# Changing a minibinder against an archaeal dihydroneopterin aldolase

Target, dihydroneopterin aldolase from Archaea: MEFSKGELNNREKVAFELGIKLGAIFHQFIGTPVSEKTKDSLENSIEESIKNQPYVEDVEIKIDLEEEEEYTSLSPQEIDSRVIIEVEDKRGIGRLKYTDNYPLMWIDRIKEKNNS

Starting minibinder: NKTKKQIKKILGHLRKFLDAKLELFLKYGAKRKDVDVDVFMPSKTTAKIVIDRLKLEFPDVSEELWKYIKKQFKKMMKELKKLLKKIKKLFQ

A model of the two together, with the target as the first chain:
């Protein structure tokens, strides 16, 4: 059999890509200088950076700063992320959000790609 | 003067950014033999985004001075990588 039993199916590929992208958002952008004035621009910059990567259909970043001070460093509690990955016929949605004192990453669901 | 004060503040923000990477490494990476230190190092894209954010906040700083700042940032990132590797060895 030429196709491999060890070859990842599209659901497995989506799950792997979600893990990579959620991890990238967290590890790359925590600590980034940000203020209330600049947070919307930072959200857009992160979204575009991740959207340019393979398989990324959409990224939504929401930053809610705890401090009103003019300039601070982005902390794990302040970022909420939603990433949508598509690989061929599969589509997955993943989240990064600080939950129960931990920057939790999870897969909401992986389903058939909606054809439009 | 104003320019020197701005440069010090910018470098301070870059230091705090890299300190956050060190903190993440200490919490989530130092004891994990299966996690490369490079996971915690800023990518080229991330570094550019950080600089671009600071440029928005400090619009009066000349591009010549931004070249200096970027050079200093690269040096700071190299030192961070060396530090992460040293810490990793302590946990092997």
């Amino acid at each position: 059999m030429e196709f491999s039993k060890g070859e990842l199916n599209n659901r497995e590929k989506v799950a792997f890509e979600l893990g990579i992208k959620l991890g990238a958002i967290f590890h790359q952008f925590i600590g980034t200088p940000v203020s209330e004035k600049t947070k919307d621009s930072l959200e857009n910059s992160i979204e575009e950076s991740i959207k340019n990567q393979p398989y990324v259909e959409d990224v939504e970043i929401k930053i809610d700063l705890e401090e009103e001070e003019e300039y601070t460093s982005l902390s794990p509690q302040e970022i909420d992320s939603r990433v949508i990955i598509e690989v061929e016929d599969k589509r997955g949605i993943g989240r990064l959000k600080y939950t129960d004192n931990y920057p939790l990453m999870w897969i909401d669901r992986i389903k058939e790609k909606n054809n439009s | 003067n104003k320019t020197k004060k701005q440069i010090k503040k910018i470098l301070g923000h870059l230091r705090k950014f890299l300190d956050a990477k060190l903190e993440l490494f200490l919490k989530y990476g130092a004891k994990r033999k299966d996690v490369d230190v490079d996971v915690f190092m800023p990518s080229k894209t991330t570094a550019k985004i950080v600089i671009d954010r600071l440029k928005l906040e400090f619009p009066d700083v000349s591009e010549e001075l931004w070249k200096y700042i970027k050079k200093q940032f690269k040096k700071m990132m190299k030192e961070l990588k060396k530090l992460l590797k040293k810490i990793k060895k302590l946990f092997q």

Every structure and binding outcome described here is computed rather than measured.

## Phe17Asn and Ala20Asn

On this prediction, Phe17Asn and Ala20Asn together would make binding weaker. Both changes put a polar amide in place of a nonpolar side chain in the binder's first helix. Neither the starting design nor the variant can be placed reliably on the target, so contacts cannot explain the difference. The starting design remains the incumbent, the best design so far.

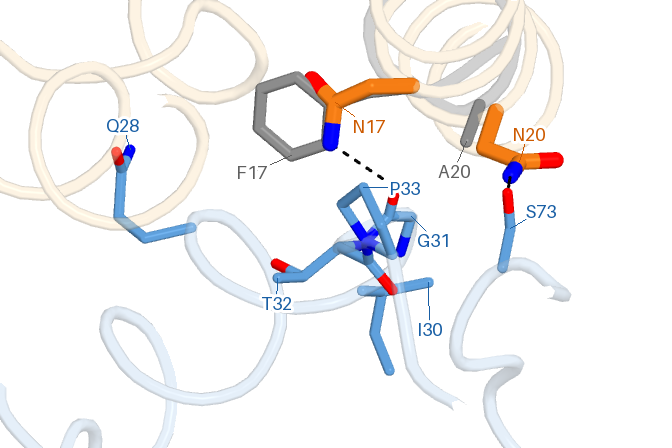
Phe17Asn and Ala20Asn near target Ile30, Gly31 and Thr32, with old side chains gray, new ones orange and target residues blue. Here and below, any dashes link polar atoms that lie close in one sampled model; the text counts only contacts that most of the models share.

## Thr45Glu

The Thr45Glu variant's predicted grip on the target is about as tight as before. In the binder's second helix, the longer glutamate lies against target Ser49 and hydrogen-bonds to it. The incumbent has no dependable placement to compare this with, and the bond brings no clear overall gain, so the change is set aside.

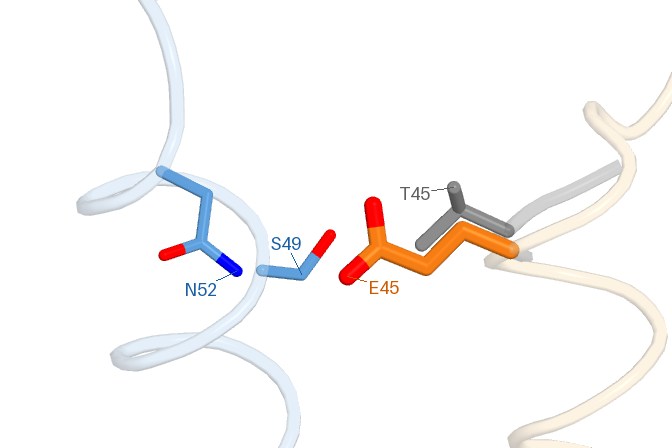
Thr45Glu with target Ser49 and Asn52.

## His13Leu and Lys70Glu

When introduced into this binder, His13Leu and Lys70Glu are predicted to improve binding. Where the incumbent's placement is uncertain, the variant has Leu13, in the first helix, just grazing target Pro33. Glu70, in the third helix, makes no lasting contact with the target. Leucine may suit a nonpolar neighbor better than histidine does, but such sparse contacts explain little and neither change can be credited alone. Both are carried forward in the new incumbent.

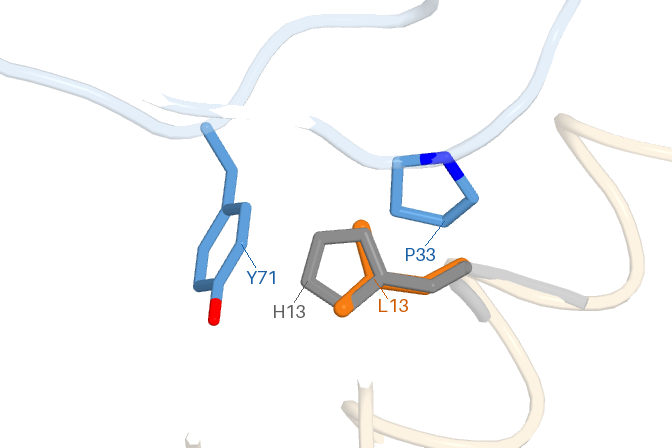
His13Leu with target Pro33 and Tyr71.

## Leu24Gly

The bottom line on Leu24Gly is improved predicted binding. Leu24, in the binder's first helix, rests against target Phe26 and Ile30, whereas glycine has no side chain and keeps no stable contact. Meanwhile, binder Tyr28 meets target His27, and binder Val39 leaves it.

Glycine usually costs a helix some stability, but here removing bulk may let the neighboring residues settle better against the target. A contact is not necessarily a helpful one. Gly24 joins the incumbent.

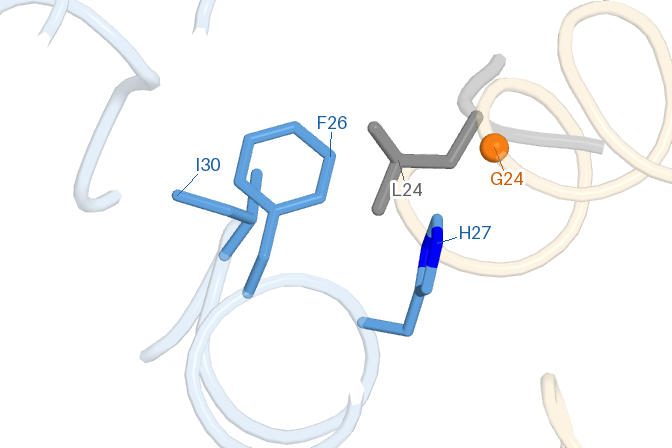
Leu24Gly with target Phe26, His27 and Ile30.

## Lys21Glu

Modelling Lys21Glu suggests much poorer binding. Lys21, in the binder's first helix, hydrogen-bonds to the backbone of target His27, Gln28 and Ile30, where a target helix ends. With glutamate, the binder no longer has a well-defined position on the target.

The end of a helix often exposes carbonyl oxygens that welcome a positive hydrogen-bond donor. Lysine plausibly caps them, while glutamate would face them with a negative charge and no hydrogen to donate. The incumbent keeps Lys21.

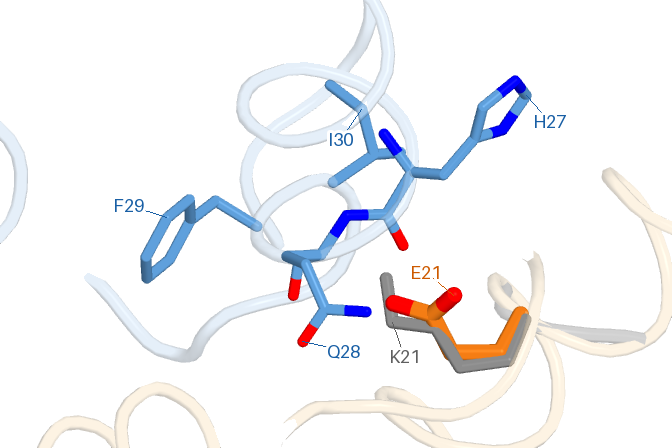
Lys21Glu laid onto the incumbent's pose, with target His27, Gln28, Phe29 and Ile30.

## Lys21Met and Phe58Met

By this prediction, Lys21Met and Phe58Met would make binding far weaker. The incumbent's Lys21 bonds to the target backbone, and its Phe58, in the loop after the second helix, leans on target Tyr71. The variant cannot be placed reliably. Methionine has much of lysine's reach without its charged tip, and it lacks phenylalanine's flat ring. Either loss could matter, and neither change is kept.

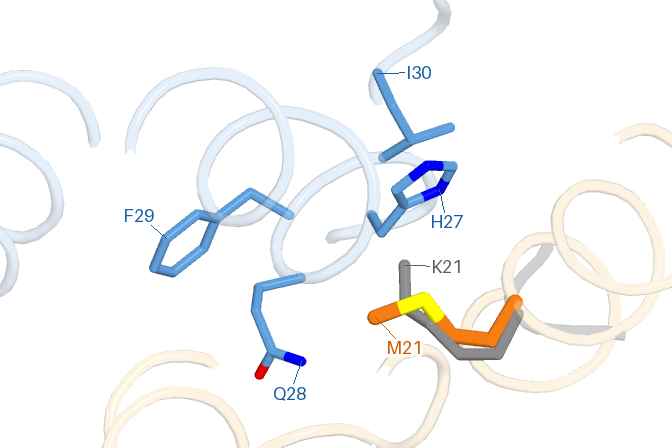
Lys21Met laid onto the incumbent's pose, with target His27, Gln28, Phe29 and Ile30.

## Lys16Pro and Lys21Arg

With Lys16Pro and Lys21Arg, the modelled grip is much looser than before. Binder Lys16 only brushes target Ser73, while Lys21 makes the backbone bonds, and the variant's placement becomes uncertain. Proline may distort the first helix, and arginine's broad, flat tip may fit poorly where lysine's compact one sits. Because they come together, this does not show whether arginine alone would be tolerated. The incumbent stands.

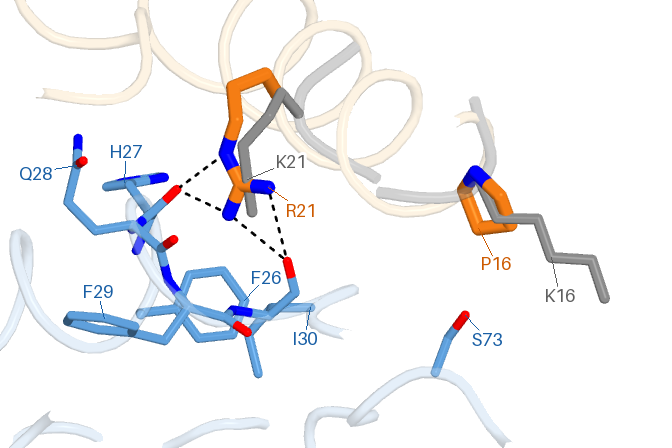
Lys21Arg and Lys16Pro with target His27, Gln28, Ile30 and Ser73.

## Arg53Tyr

Introducing Arg53Tyr is predicted to impair binding. Arg53, in the binder's second helix, hydrogen-bonds to target Ser41 and Ser45 and lies against Ser41 and Leu42. Tyrosine touches target Thr32, Thr38, Ser41 and Leu42, and bonds to Thr38 and the Pro33 backbone.

The cost may lie with its neighbors. Although binder Ile49 gains contact with target Ser49, binder Glu57 loses its bonds to target Ser35 and Thr38, and binder Tyr28 leaves target His27. A rigid ring seems to be accommodated only by disturbing the surrounding fit. The change is dropped.

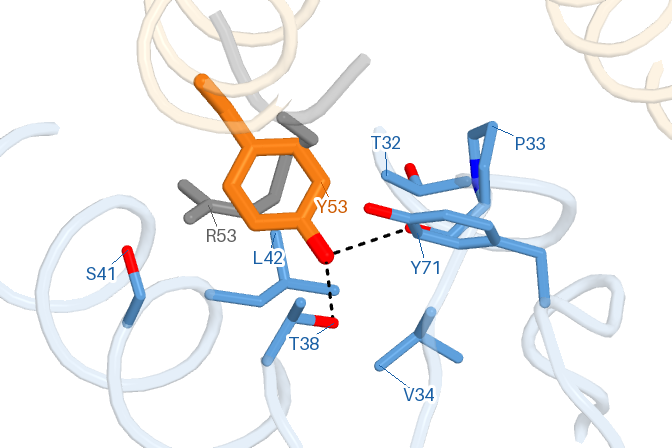
Arg53Tyr with target Thr32, Pro33, Thr38, Ser41 and Leu42.

## Lys9Gln and Arg15Lys

For Lys9Gln and Arg15Lys, the predicted bottom line is essentially unaffected binding. Both sit in the binder's first helix. Lys9 rests on target Tyr71, which glutamine only skims, and neither residue at position 15 engages the target consistently. Binder Val50 gains contact with target Thr32 and Pro33. These positions may be peripheral, or small effects may cancel. The incumbent is unchanged.

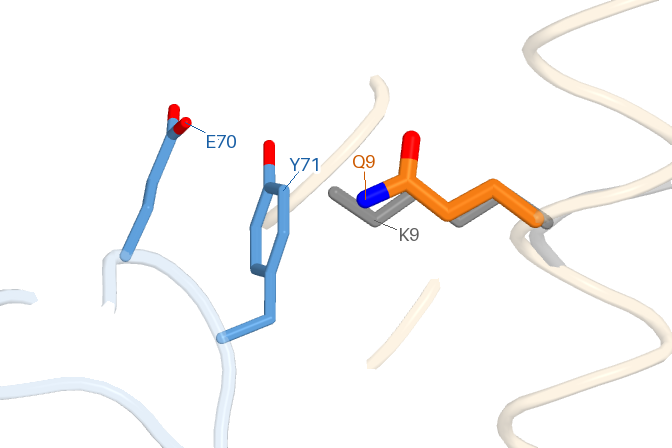
Lys9Gln with target Glu70 and Tyr71.

## Met41Asp and Thr45Asn

Modelling Met41Asp and Thr45Asn suggests poorer binding. Binder position 41, in the loop before the second helix, keeps its backbone hydrogen bond to target Gln28, and position 45 still only grazes target Ser49.

The differences appear elsewhere. Binder Ser43 loses both its backbone and side-chain bonds to target Gln28. Binder Val39 gains a backbone bond to that glutamine and a contact with target His27, and binder Val50 meets target Pro33. The loop appears to rearrange less favorably, though which change causes this is unclear. Neither is kept.

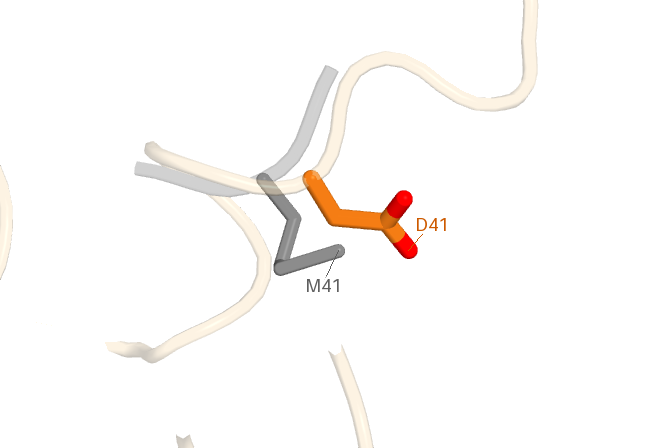
Met41Asp, with no target residue close enough to be drawn.

## Lys21Asp and Thr46Arg

On this prediction, Lys21Asp and Thr46Arg would weaken binding greatly. In the incumbent, Lys21 bonds to the target backbone, while Thr46, in the second helix, hydrogen-bonds to target Gln28 and nestles against Gln28 and Phe29. The variant finds no dependable placement. Aspartate brings the same negative charge as glutamate with less reach, and arginine may overfill threonine's space. The incumbent retains both original residues.

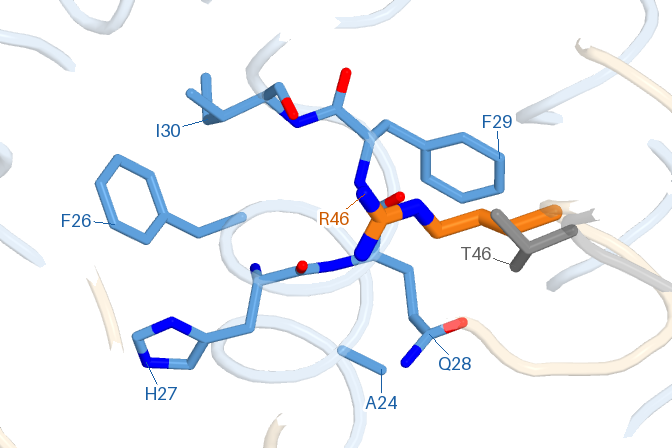
Thr46Arg laid onto the incumbent's pose, with target His27, Gln28 and Phe29.

## Phe17Tyr and Lys21Trp

The variant with Phe17Tyr and Lys21Trp has a far looser predicted grip. Binder Phe17 lies over target Gly31 and Thr32, one helical turn from Lys21 and its backbone bonds. After the changes, the binder's position is unresolved. Tyrosine adds a hydroxyl that may have no room, and tryptophan replaces a slender charged chain with a bulky neutral ring system. The latter fits the pattern at position 21, but the effects cannot be separated. Both changes are discarded.

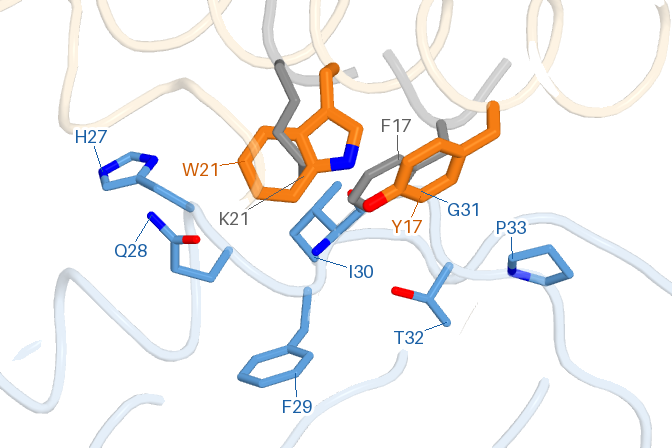
Lys21Trp and Phe17Tyr with target His27, Gln28, Ile30, Gly31 and Thr32.

## Thr46Ser and Glu57Ser

In this binder, Thr46Ser and Glu57Ser are predicted to impair binding severely. Ser46 preserves threonine's contacts with target Gln28 and Phe29, including the hydrogen bond. Glu57, at the end of the second helix, bonds to target Ser35, Thr38 and Tyr71 and lies against the last two. Ser57 keeps only a bond and contact with Tyr71, while binder Val50 gains contact with target Pro33.

Serine may leave too much of the surface near position 57 uncovered, although the methyl group lost at position 46 could also count. The incumbent stays.

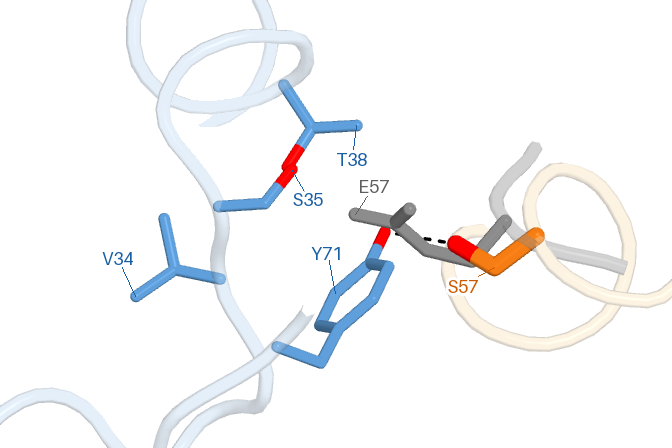
Glu57Ser with target Val34, Ser35, Thr38 and Tyr71.

## Arg53Gln and Leu56Lys

The bottom line on Arg53Gln and Leu56Lys is greatly improved predicted binding. Gln53 gives up arginine's bonds to target Ser41 and Ser45, keeps the contact with Leu42, and bonds to Thr38 and the backbone of Pro33 and Leu42. One turn along the second helix, Lys56 lies against target Ser41 and bonds to it, where leucine hardly reaches. Binder Val50 also settles onto target Thr32 and Pro33.

The pair may divide the work well: glutamine's amide both donates and accepts hydrogen bonds, while lysine takes over Ser41. Neither is tested alone, and both enter the incumbent.

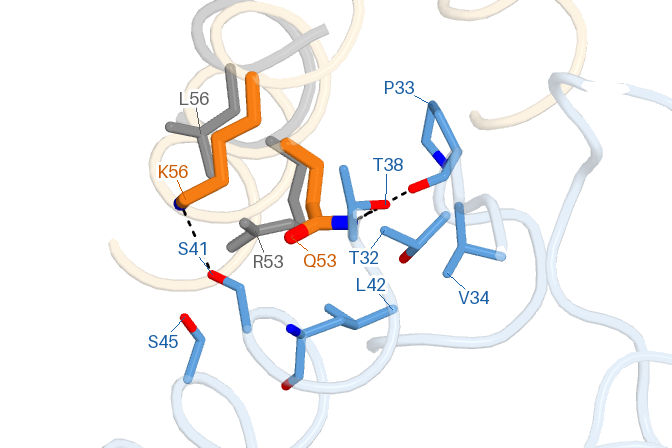
Arg53Gln and Leu56Lys with target Pro33, Thr38, Ser41, Leu42 and Ser45.

## Thr46His and Glu57Arg

Modelling Thr46His and Glu57Arg suggests far poorer binding. Binder Thr46 sits against target Gln28 and Phe29, and binder Glu57 bonds to target Ser35, Thr38 and Tyr71. The variant cannot be located reliably on the target. Histidine may crowd the site at position 46, while arginine both lengthens the side chain and reverses the charge at 57. Either could be responsible, and neither is carried forward.

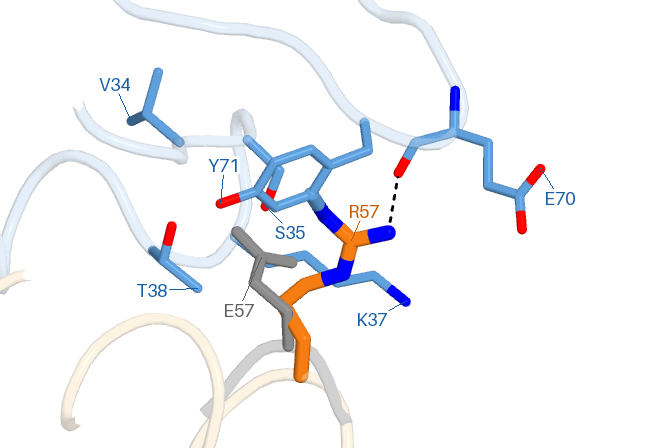
Glu57Arg with target Ser35, Lys37, Thr38 and Tyr71.

## Pro42Tyr and Ile49Phe

By this prediction, Pro42Tyr and Ile49Phe would make binding much weaker. Binder Pro42 only skims target Gln28, but its ring may help shape the loop that bonds there. Binder Ile49, in the second helix, fits against target Phe29 and Ser45. With the two aromatic replacements, no trustworthy placement emerges. An altered loop or an overfilled space at position 49 could account for this. The incumbent holds.

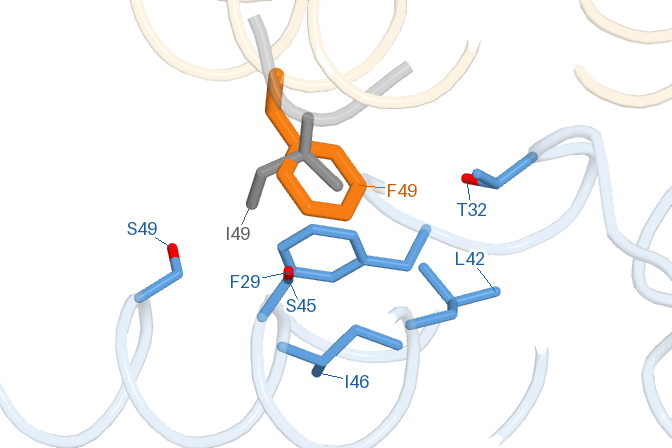
Ile49Phe with target Phe29, Leu42, Ser45 and Ser49.

## Thr45Glu and Glu57Ile

With Thr45Glu and Glu57Ile, the predicted grip is tighter than before. Binder Glu45 rests on target Ser49 and bonds to it, where threonine makes only glancing contact. Binder Ile57 trades glutamate's bonds to target Ser35, Thr38 and Tyr71 for nonpolar contact with Pro33, Val34 and Tyr71. Binder Gln53 loses its bond to the target's Pro33 backbone.

Glutamate's bonds at 57 are evidently dispensable, perhaps because isoleucine covers this nonpolar patch in a way that small serine or charged arginine cannot. Thr45Glu alone makes little difference earlier, but that is in a poorly placed binder, so the credit stays with the pair. Both join the incumbent.

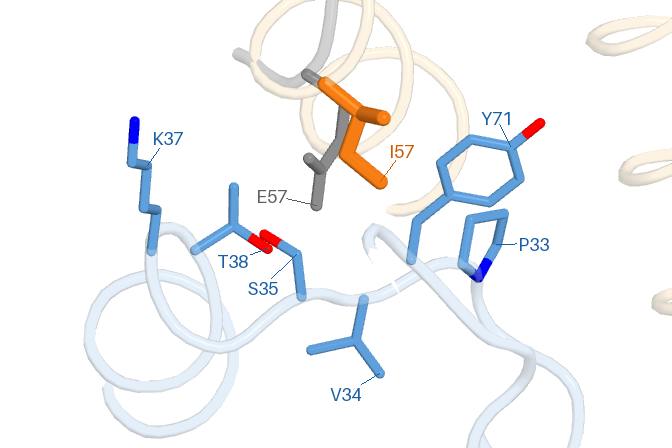
Glu57Ile with target Pro33, Val34, Ser35, Thr38 and Tyr71.

## Gln53Met and Phe58Tyr

Introducing Gln53Met and Phe58Tyr is expected to impair binding. Binder Met53 touches target Ser41 and Leu42 but lacks glutamine's bonds to the side chain and backbone of target Thr38. Binder Tyr58 only brushes target Tyr71, on which phenylalanine rests. Losing the polar tip at 53, loosening the ring contact at 58, or both may explain the decline. The incumbent keeps Gln53 and Phe58.

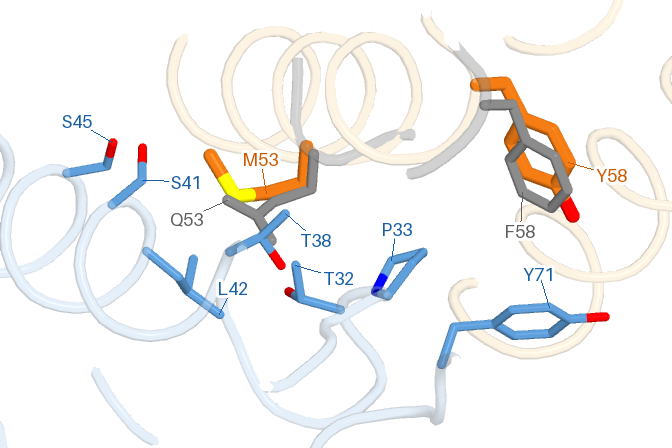
Gln53Met and Phe58Tyr with target Thr38, Ser41, Leu42 and Tyr71.

## Gln53Phe

For Gln53Phe, the bottom line is much poorer predicted binding. Phenylalanine touches target Thr38, Ser41, Leu42 and Ser45, but cannot make glutamine's hydrogen bonds to Thr38. Binder Lys56 also stops resting against target Thr38 and Ser41, and binder Ile57 loses target Val34. As with tyrosine, a ring here seems to gain its own contacts at its neighbors' expense, this time without a hydroxyl to partner the polar groups. The incumbent is retained.

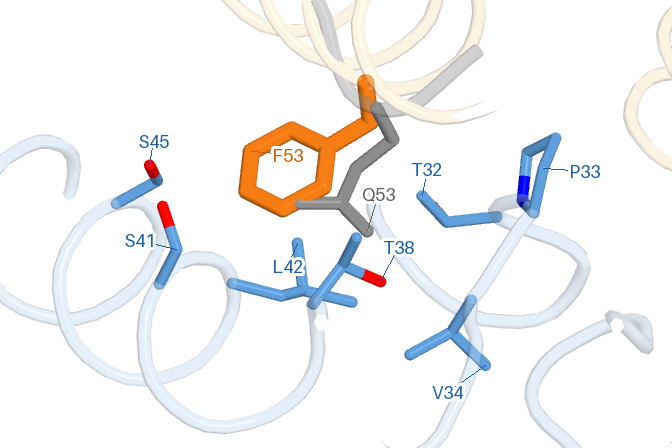
Gln53Phe with target Val34, Thr38, Ser41, Leu42 and Ser45.

## The resulting design

The best design overall carries His13Leu, Leu24Gly, Thr45Glu, Arg53Gln, Leu56Lys, Glu57Ile and Lys70Glu. It is predicted to bind far better than the starting design, and its modelled interface is well defined.

Final minibinder: NKTKKQIKKILGLLRKFLDAKLEGFLKYGAKRKDVDVDVFMPSKETAKIVIDQLKKIFPDVSEELWKYIEKQFKKMMKELKKLLKKIKKLFQ

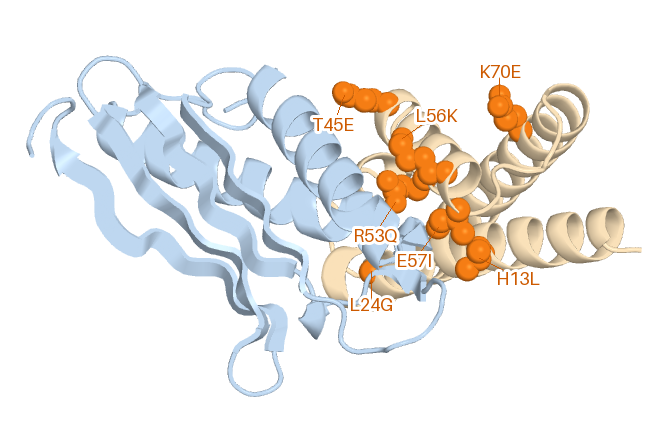
The whole final complex, with the target pale blue, the binder pale orange and side chains that differ from the start as orange spheres.

## What the predictions favor at this target

Around target His27 to Ile30, the predictions favor lysine at binder position 21, bonding to the backbone. Every variant that replaces it fares far worse, although only glutamate is tested alone. They also favor glycine over leucine at 24. Binder Met41, Ser43 and Thr46 hydrogen-bond to target Gln28, and variants that disturb this loop or replace Thr46, always alongside another change, do worse.

Nonpolar side chains cover much of the remaining surface. Binder Phe17 and Ala20 lie over target Ile30 to Thr32, binder Ile49 meets target Phe29, and binder Val50, Leu54 and Ile57 gather around target Pro33. Binder Leu13, Ile57 and Phe58 surround target Tyr71, while binder Tyr28 and Phe40 meet target His27. Few of these are tested, and none singly.

Along the target helix from Thr38 to Ser49, the predictions favor flexible side chains with polar tips: binder Gln53 for Thr38, Lys56 for Ser41 and, less certainly, Glu45 for Ser49.

They argue most clearly against a negative charge at binder position 21 and aromatic rings at 53. Paired changes also counsel caution with proline in the first helix, bulk at 46 or 49, and serine or arginine at 57. Here an added contact is best judged by what happens to the contacts around it.